# Antibody Fv edits against a VapC family toxin

The target was a VapC family toxin from a type II toxin-antitoxin system of Acidobacteriota. The site comprised several helices and adjoining loops. Nothing was measured in the laboratory: all structures and outcomes were computed predictions.

Target sequence: MKLLLDTHTFIWTVLNTRRLPKAALEAIQNENNDVYVSSVSYWEISIKSRLGKIDLYNLTTSDLIPSATEMGFISIGLLPDEAVSQDGLLENTHFDPFDRMLIWQAIQRNFVLVSRDPKFSKFQKFGLKLLWK

Starting Fv: VH: EVQLQESGPSLVKPSQTLSLTCSVTGDSNIDADWSWIRKFPGNKLEYMGYIYDEEDIHYHPSLKSRISITRDTSKNQYYLQLNSVTTEDTATYYCARGVLIYWGQGTSVTVSS VL: DIVLTQSPATLSVTPGDSVSLSCRASQSIYRFLHWYQQKSHESPRLLIKYANKLQSGIPSRFSGSGSGTDFTLSINSVETEDFGMYFCQQLGSKTDTFGGGTKLEIK

In silico complex, binder last:
């Protein structure tokens, strides 16, 4: 499988795996799976960390890049075509721009999004694949 | 800057419930998990469990039947209850923030008749 | 449960010596290992987080290395305040565990 970690799943995977359920952790650790982290998540973390909304355990956002590399994760950027086409995601009740962009990247690249957020289930009819439990 | 202080009885009789309080001052970022750890007289450390919120609590399997960890965020306090104690529960009890980055001072608890 | 085995149990050294303390895990814990110092009548003090990240306020003579199952805490030129107990702790599973400790004592 090709897995995209949502922002909190990424933080928990590298800093506090106690918060991951068994199925998610096993999928992330499975050598046959490719695990991706988006630049959208790094951007969200840098913003929310400075606002005191995410605990990085006295590490900085830039410390997460080598942590991801050491775990064998592949960092991906945001393509211009992805950024402009996301307005075709016709779900109109969830407005968080980081979530919508991650969801759209997962749909466009045919990745499975690894996320605890129950609000994401409404995007499955638009082609989102989810993994948690 | 985060400071944690444990409080509660120093002596508890066997079969009773041990109740401890962790009071937190300083950084009040609540996006963290809060843990209880104990150190036995042989210097053996045991992780007891954590609370993040009321839907994300974990207990050590050996304690699961008699432990409860709860919180009151309005008071910035975290609570440990350990039921049916025996003399083998005599230990120094610590609370800690996050993945055990900040520790309280510890409180010594003796279980005896 | 993941078992952490620390060795040696006791290490006797003279101030100025350089030492290495070992922690071995019963299965891979990647880099999810913390090192603590505990002096008599004090709370544990975090030295190294995530195998090799020095905690703020800890002297640079302390360092950590390793990943997977084999981890090392190194103290370059031991000082008199460094004597005490050293513990490793894993957070690579839902239930954290601690090593049995290494006592660093004056020779």
């Amino acid at each position: 499988m090709k897995l995209l970690l949502d922002t909190h799943t990424f933080i928990w995977t590298v800093l506090n795996t106690r918060r991951l359920p068994k199925a998610a952790l096993e999928a992330i650790q499975n050598e046959n799976n490719d695990v991706y982290v988006s630049s959208v998540s790094y951007w969200e973390i840098s913003i929310k960390s400075r606002l005191g909304k995410i605990d990085l355990y006295n590490l900085t956002t830039s410390d997460l890049i080598p942590s991801a590399t050491e775990m064998g994760f592949i960092s991906i950027g945001l393509l211009p075509d992805e950024a402009v086409s996301q307005d075709g995601l016709l779900e109109n009740t969830h407005f968080d721009p980081f979530d919508r962009m991650l969801i759209w990247q997962a749909i466009q690249r045919n990745f499975v999004l690894v996320s605890r957020d129950p609000k994401f289930s409404k995007f499955q009819k638009f082609g989102l694949k989810l993994l948690w439990k | 800057e985060v400071q944690l202080q444990e409080s509660g009885p120093s002596l508890v009789k066997p079969s009773q419930t041990l109740s401890l309080t962790c009071s937190v001052t300083g950084d009040s970022n609540i996006d963290a998990d809060w843990s209880w750890i104990r150190k036995f007289p042989g210097n053996k450390l045991e992780y007891m469990g954590y609370i993040y919120d009321e839907e994300d609590i974990h207990y050590h399997p050996s304690l699961k039947s008699r432990i409860s960890i709860t919180r009151d965020t309005s008071k910035n306090q975290y609570y440990l209850q350990l039921n049916s104690v025996t003399t083998e529960d005599t230990a120094t009890y610590y609370c800690a923030r996050g993945v055990l980055i900040y520790w309280g001072q510890g409180t010594s608890v003796t279980v005896s008749s | 449960d993941i078992v952490l085995t620390q060795s040696p149990a006791t290490l006797s050294v003279t101030p100025g010596d350089s030492v290495s303390l070992s922690c071995r895990a019963s299965q891979s814990i990647y880099r999810f290992l913390h090192w603590y110092q505990q002096k008599s009548h004090e709370s544990p003090r975090l030295l190294i987080k995530y195998a090799n990240k020095l905690q703020s306020g800890i002297p640079s003579r302390f360092s950590g290395s390793g990943s997977g199952t084999d981890f090392t805490l190194s103290i370059n030129s031991v000082e008199t305040e460094d004597f005490g107990m050293y513990f490793c702790q894993q957070l690579g599973s839902k239930t954290d565990t601690f090593g049995g400790g290494t006592k660093l004592e004056i020779k």

The prefixes H: and L: mark the binder's heavy and light chains, and unprefixed residues belong to the target. Numbering is sequential along each chain. Each mutant was built on the running best, initially the starting Fv, and compared with it.

## The second and third CDRs

The first mutant combined H:tyrosine 52 to phenylalanine with L:glycine 92 to tyrosine. H:Tyr52 had rested against Arg19, and L:Gly92 had grazed Thr17. The mutant was a better predicted binder and became the running best. H:Phe52 kept the Arg19 contact, while L:Tyr92 hydrogen-bonded to Gln29 and, through its backbone, to Thr17. These bonds may explain the gain, although neither edit was tested alone.

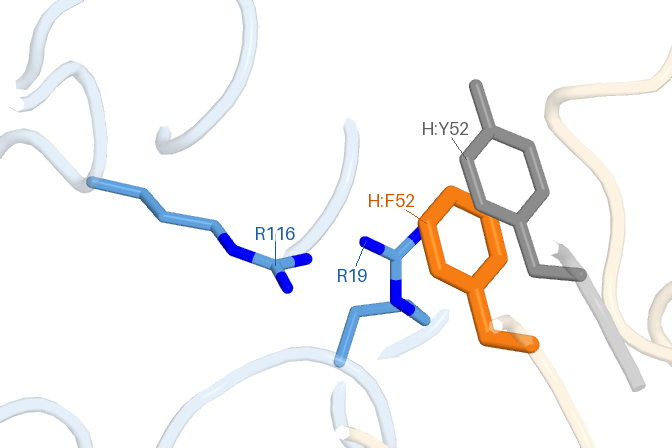
H:tyrosine 52 to phenylalanine near Arg19 and Arg116, with the old side chain gray, the new one orange and target residues blue. Each close-up shows one of several predicted models, with close polar atoms joined by dashes; a bond that most other predictions lack is treated as absent in the text.

Next, H:glycine 98 to leucine was paired with L:leucine 91 to phenylalanine. The glycine backbone had hydrogen-bonded to Arg18, and L:Leu91 had brushed Thr17. Predicted affinity was essentially unchanged, and neither edit was kept. H:Leu98 lay against Asp55 and Tyr57, while L:Phe91 only skimmed Leu15 and Arg18. Hydrogen bonds lost elsewhere may have offset the added packing.

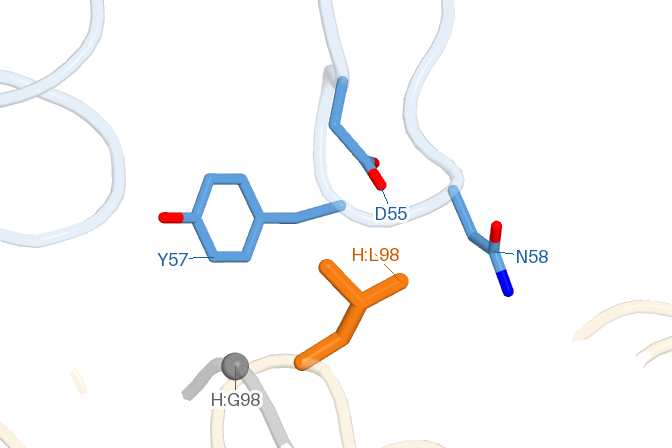
H:glycine 98 to leucine, with Asp55, Tyr57 and Asn58.

L:lysine 53 to methionine came with L:serine 93 to glycine. The lysine had touched Leu59 and formed a salt bridge with Asp63; the serine had no stable partner. This mutant was predicted to bind better, and both edits were carried forward. L:Met53 stayed on Leu59, L:Gly93 lightly met Arg18, and L:Arg31 gained a hydrogen bond to the Val14 backbone. Methionine may suit the nonpolar leucine, and glycine may relax CDR-L3, but their effects were not separated.

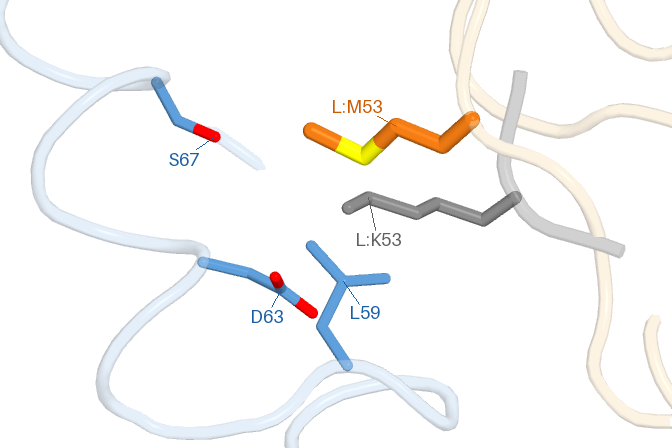
L:lysine 53 to methionine, with Leu59, Asp63 and Ser67.

H:glycine 98 to asparagine replaced a CDR-H3 residue now in marginal contact with Arg18 and Tyr57. The mutant was about as likely to bind, by the model, and was set aside. H:Asn98 hydrogen-bonded to Asp55 and leaned on Tyr57. As with leucine, reaching this pair brought no evident benefit.

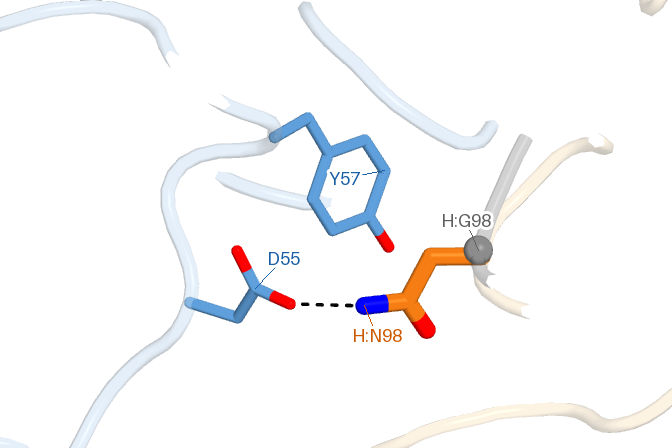
H:glycine 98 to asparagine, with Asp55 and Tyr57.

The same edit, H:glycine 98 to asparagine, was then combined with H:phenylalanine 52 to tyrosine, reverting the ring that lay on Arg19. Predicted affinity again held level, and the running best stood. H:Asn98 repeated its contacts, and H:Tyr52 still met Arg19. The two rings appeared interchangeable, indirectly suggesting that L:Tyr92 had driven the first mutant's gain.

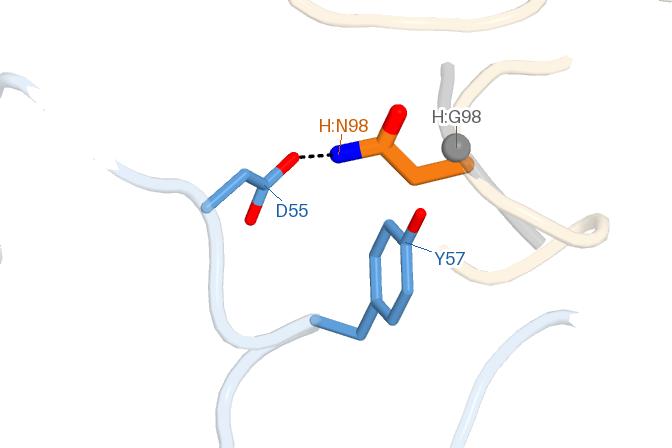
H:glycine 98 to asparagine in the double mutant, with Asp55 and Tyr57.

## Around Arg18 and Arg19

H:aspartate 33 to leucine and L:aspartate 96 to serine altered CDR-H1 and CDR-L3 together. Both aspartates had formed salt bridges with Arg18, and H:Asp33 had also hydrogen-bonded to Asn16. The result was a far poorer predicted binder and was discarded. The complex could not be modelled reliably, so its contacts were unknown. Removing both carboxylates probably left the arginine's positive charge uncompensated.

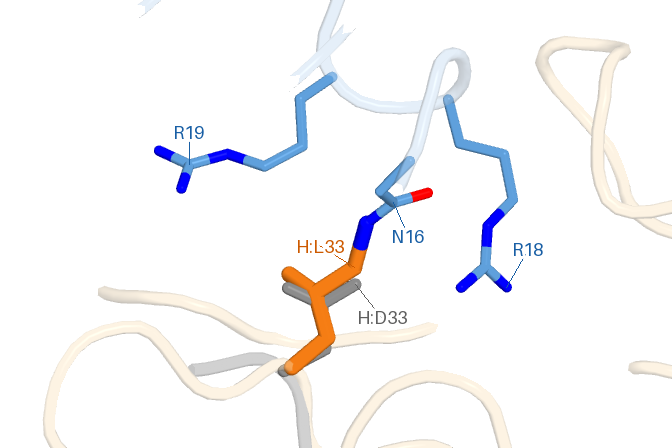
H:aspartate 33 to leucine, with Asn16, Arg18 and Arg19.

H:aspartate 33 to glutamine changed the same partner of Asn16 and Arg18, alongside L:glutamine 55 to serine, at a position that had grazed Asn58. Predicted affinity was lower, and the pair was dropped. H:Gln33 preserved the Asn16 hydrogen bond but not the salt bridge, and L:Ser55 made no lasting contact. The missing charge seemed the likelier cause, though it was not isolated.

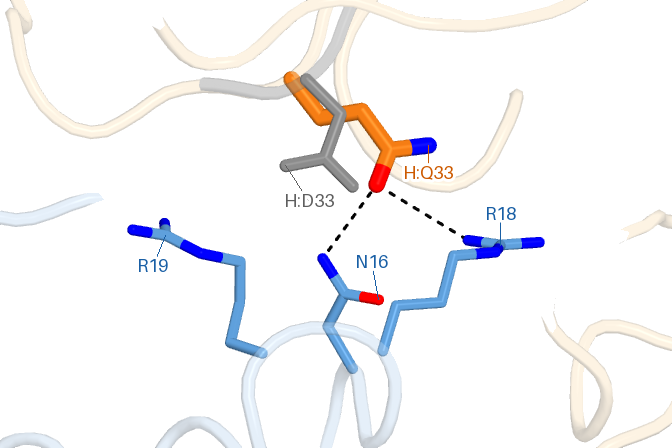
H:aspartate 33 to glutamine, with Asn16, Arg18 and Arg19.

L:glycine 93 to glutamate placed an acid where the glycine had lightly touched Arg18. This mutant was predicted to bind much worse and was not retained. L:Glu93 found no consistent partner, and other light-chain contacts with Val14 and Leu59 disappeared. Since serine and glycine had both been tolerated, the larger, charged side chain may have disturbed how the light chain sat.

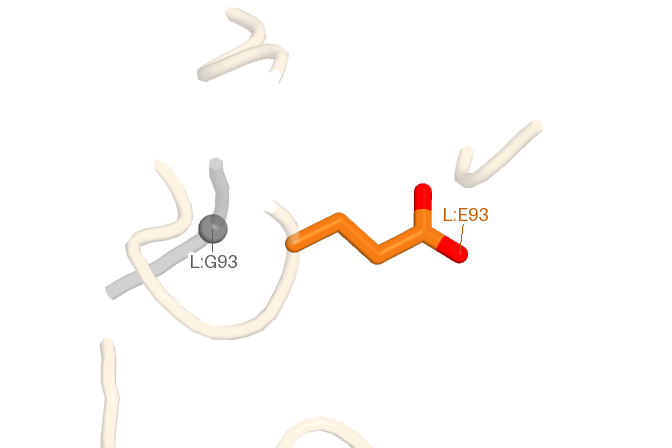
L:glycine 93 to glutamate, with no target residue near enough to show.

In CDR-H2, H:aspartate 56 to glutamate lengthened a salt-bridge partner of Arg19. The mutant was a comparable predicted binder, so the aspartate stayed. H:Glu56 kept the bridge and added packing against Arg19, while H:Asp33 lost its bond to Asn16. Either acid apparently served here.

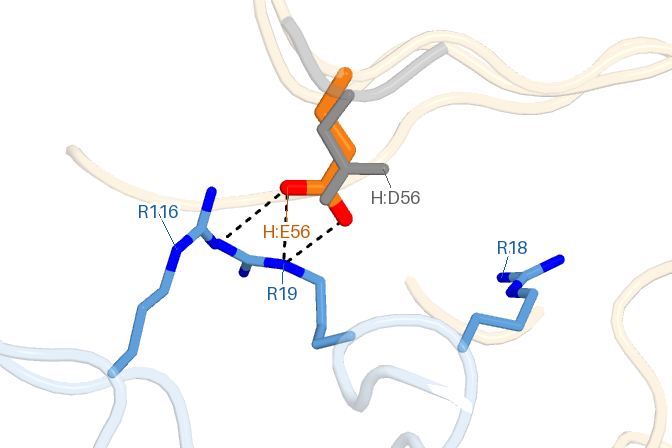
H:aspartate 56 to glutamate, with Arg18, Arg19 and Arg116.

## The light chain and the target helices

L:arginine 31 to tyrosine changed a CDR-L1 residue that had hydrogen-bonded to the Val14 backbone. The edit was expected to enhance affinity and joined the running best. L:Tyr31 kept that bond and settled against Val14, Ser67, Glu70 and Met71. Its ring probably covered this partly nonpolar surface better than the flexible arginine had.

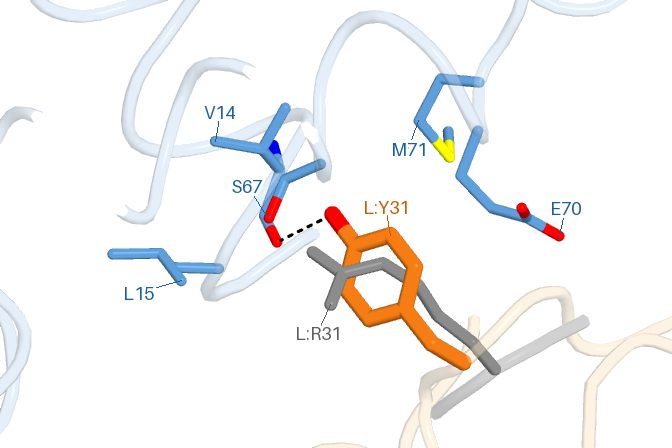
L:arginine 31 to tyrosine, with Val14, Leu15, Ser67, Glu70 and Met71.

L:tyrosine 92 to arginine replaced a side chain that had lain on Thr17 and hydrogen-bonded to Gln29. By the model, this mutant was less likely to bind, and the tyrosine was retained. L:Arg92 made only a backbone hydrogen bond to Thr17, while L:Gly93 lost its own. Losing the ring's packing and the Gln29 bond plausibly accounted for the decline.

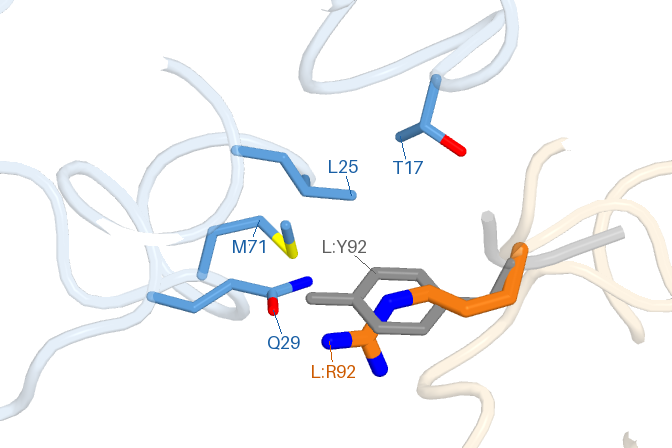
L:tyrosine 92 to arginine, with Thr17, Leu25, Gln29 and Met71.

## Both chains along Trp12 to Lys22

H:aspartate 33 to glutamate was combined with H:tyrosine 50 to proline. The aspartate had engaged Asn16 and Arg18; the tyrosine had rested on Arg18 and hydrogen-bonded to its backbone. Predicted affinity was higher, and both edits were kept. H:Glu33 held Asn16 and formed salt bridges with both Arg18 and Arg19, whereas H:Pro50 had no persistent contact. H:Phe52 gained Arg18, and H:Glu54 reached Trp12 and paired with Arg19 as H:Asp56 released it. The longer acid, a rearranged CDR-H2 or both could have been responsible.

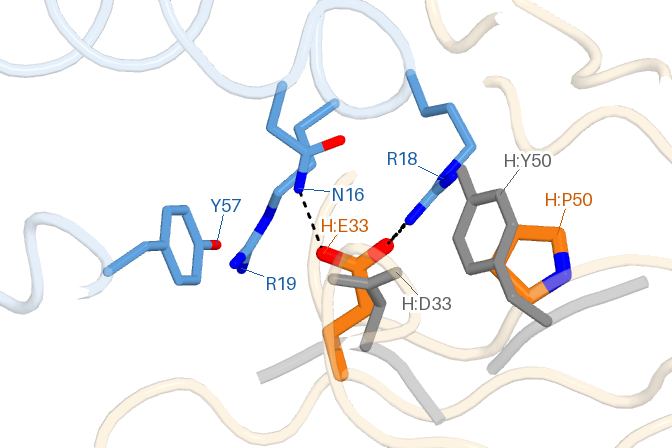
H:aspartate 33 to glutamate and H:tyrosine 50 to proline, with Asn16, Arg18, Arg19 and Tyr57.

L:phenylalanine 32 to valine shortened a CDR-L1 side chain that had contacted Val14, Leu15, Thr17 and Met71. The edit was expected to reduce affinity sharply and was rejected. L:Val32 retained only a faint contact with Met71. Although hydrophobic, valine was probably too small to fill the ring's place.

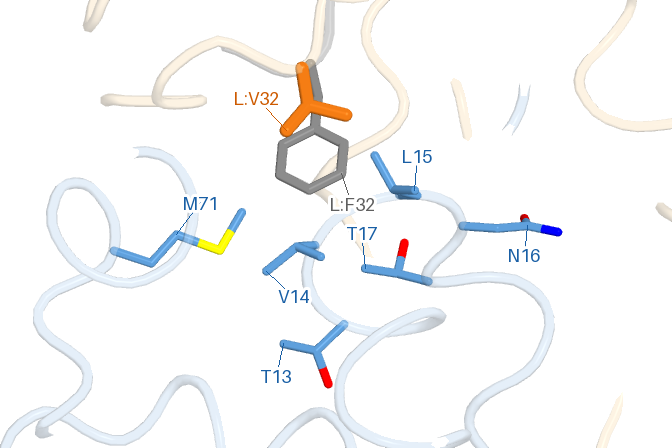
L:phenylalanine 32 to valine, with Thr13 through Thr17 and Met71.

L:aspartate 96 to leucine changed a residue that had both packed against Arg18 and paired with its charge. The mutant was a poorer predicted binder and was not carried forward. L:Leu96 preserved the packing without the salt bridge, and heavy-chain contacts with Trp12, Arg18 and Lys133 were also lost. This suggested that the position needed charge as well as shape.

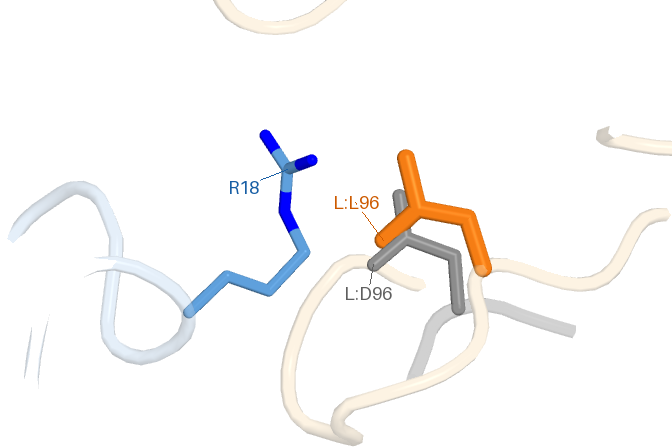
L:aspartate 96 to leucine, with Arg18.

H:isoleucine 30 to glutamate accompanied H:aspartate 56 to proline. The isoleucine had skimmed Gly52, while the aspartate now lay against Pro21 and hydrogen-bonded to the Lys22 backbone. The mutant was predicted to bind worse, leaving the running best unchanged. Neither new residue held a target contact, H:Glu33 lost its bridge to Arg19, and CDR-H2 lost packing against Arg18 and Trp12. Proline may have distorted that loop, but an effect of H:Glu30 could not be excluded.

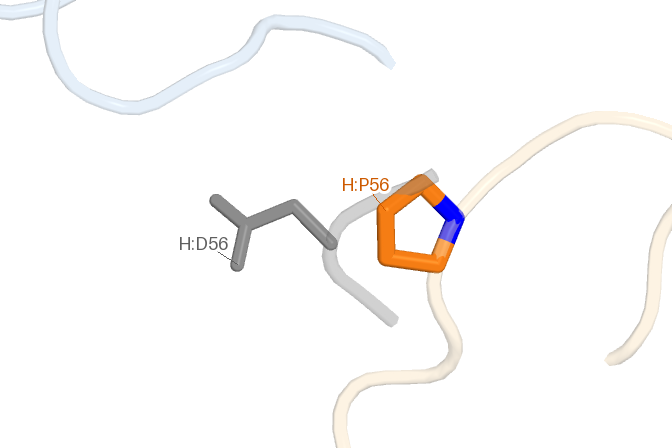
H:aspartate 56 to proline, with the old binder overlaid on the new pose and no target residue near enough to show.

## The whole interface

The best design overall was a far better predicted binder than the starting Fv. It carried H:Glu33, H:Pro50, H:Phe52, L:Tyr31, L:Met53, L:Tyr92 and L:Gly93.

Final Fv: VH: EVQLQESGPSLVKPSQTLSLTCSVTGDSNIDAEWSWIRKFPGNKLEYMGPIFDEEDIHYHPSLKSRISITRDTSKNQYYLQLNSVTTEDTATYYCARGVLIYWGQGTSVTVSS VL: DIVLTQSPATLSVTPGDSVSLSCRASQSIYYFLHWYQQKSHESPRLLIKYANMLQSGIPSRFSGSGSGTDFTLSINSVETEDFGMYFCQQLYGKTDTFGGGTKLEIK

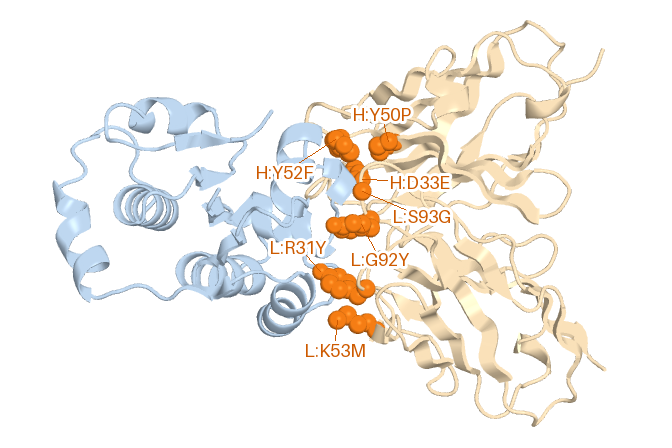
The final complex, with the target pale blue, the binder pale orange and side chains that differ from the start as orange spheres.

The predictions favored a binder that met Arg18 and Arg19 with acids and covered the neighboring helical surface with aromatic rings. The key acids were L:Asp96 and a carboxylate at H:33, where glutamate together with H:Pro50 did best. The key rings were L:Phe32 and L:Tyr31 over Val14 and Met71, and L:Tyr92 at Thr17 and Gln29. A small residue was preferred at L:93, with glycine favored in combination with L:Met53.

Either tyrosine or phenylalanine served at H:52, and either acid at H:56 when tested, while larger side chains at H:98 brought no evident gain. The predictions argued against neutralizing the partners of Arg18, shrinking L:Phe32, placing arginine at L:92 or glutamate at L:93, and combining H:Glu30 with H:Pro56.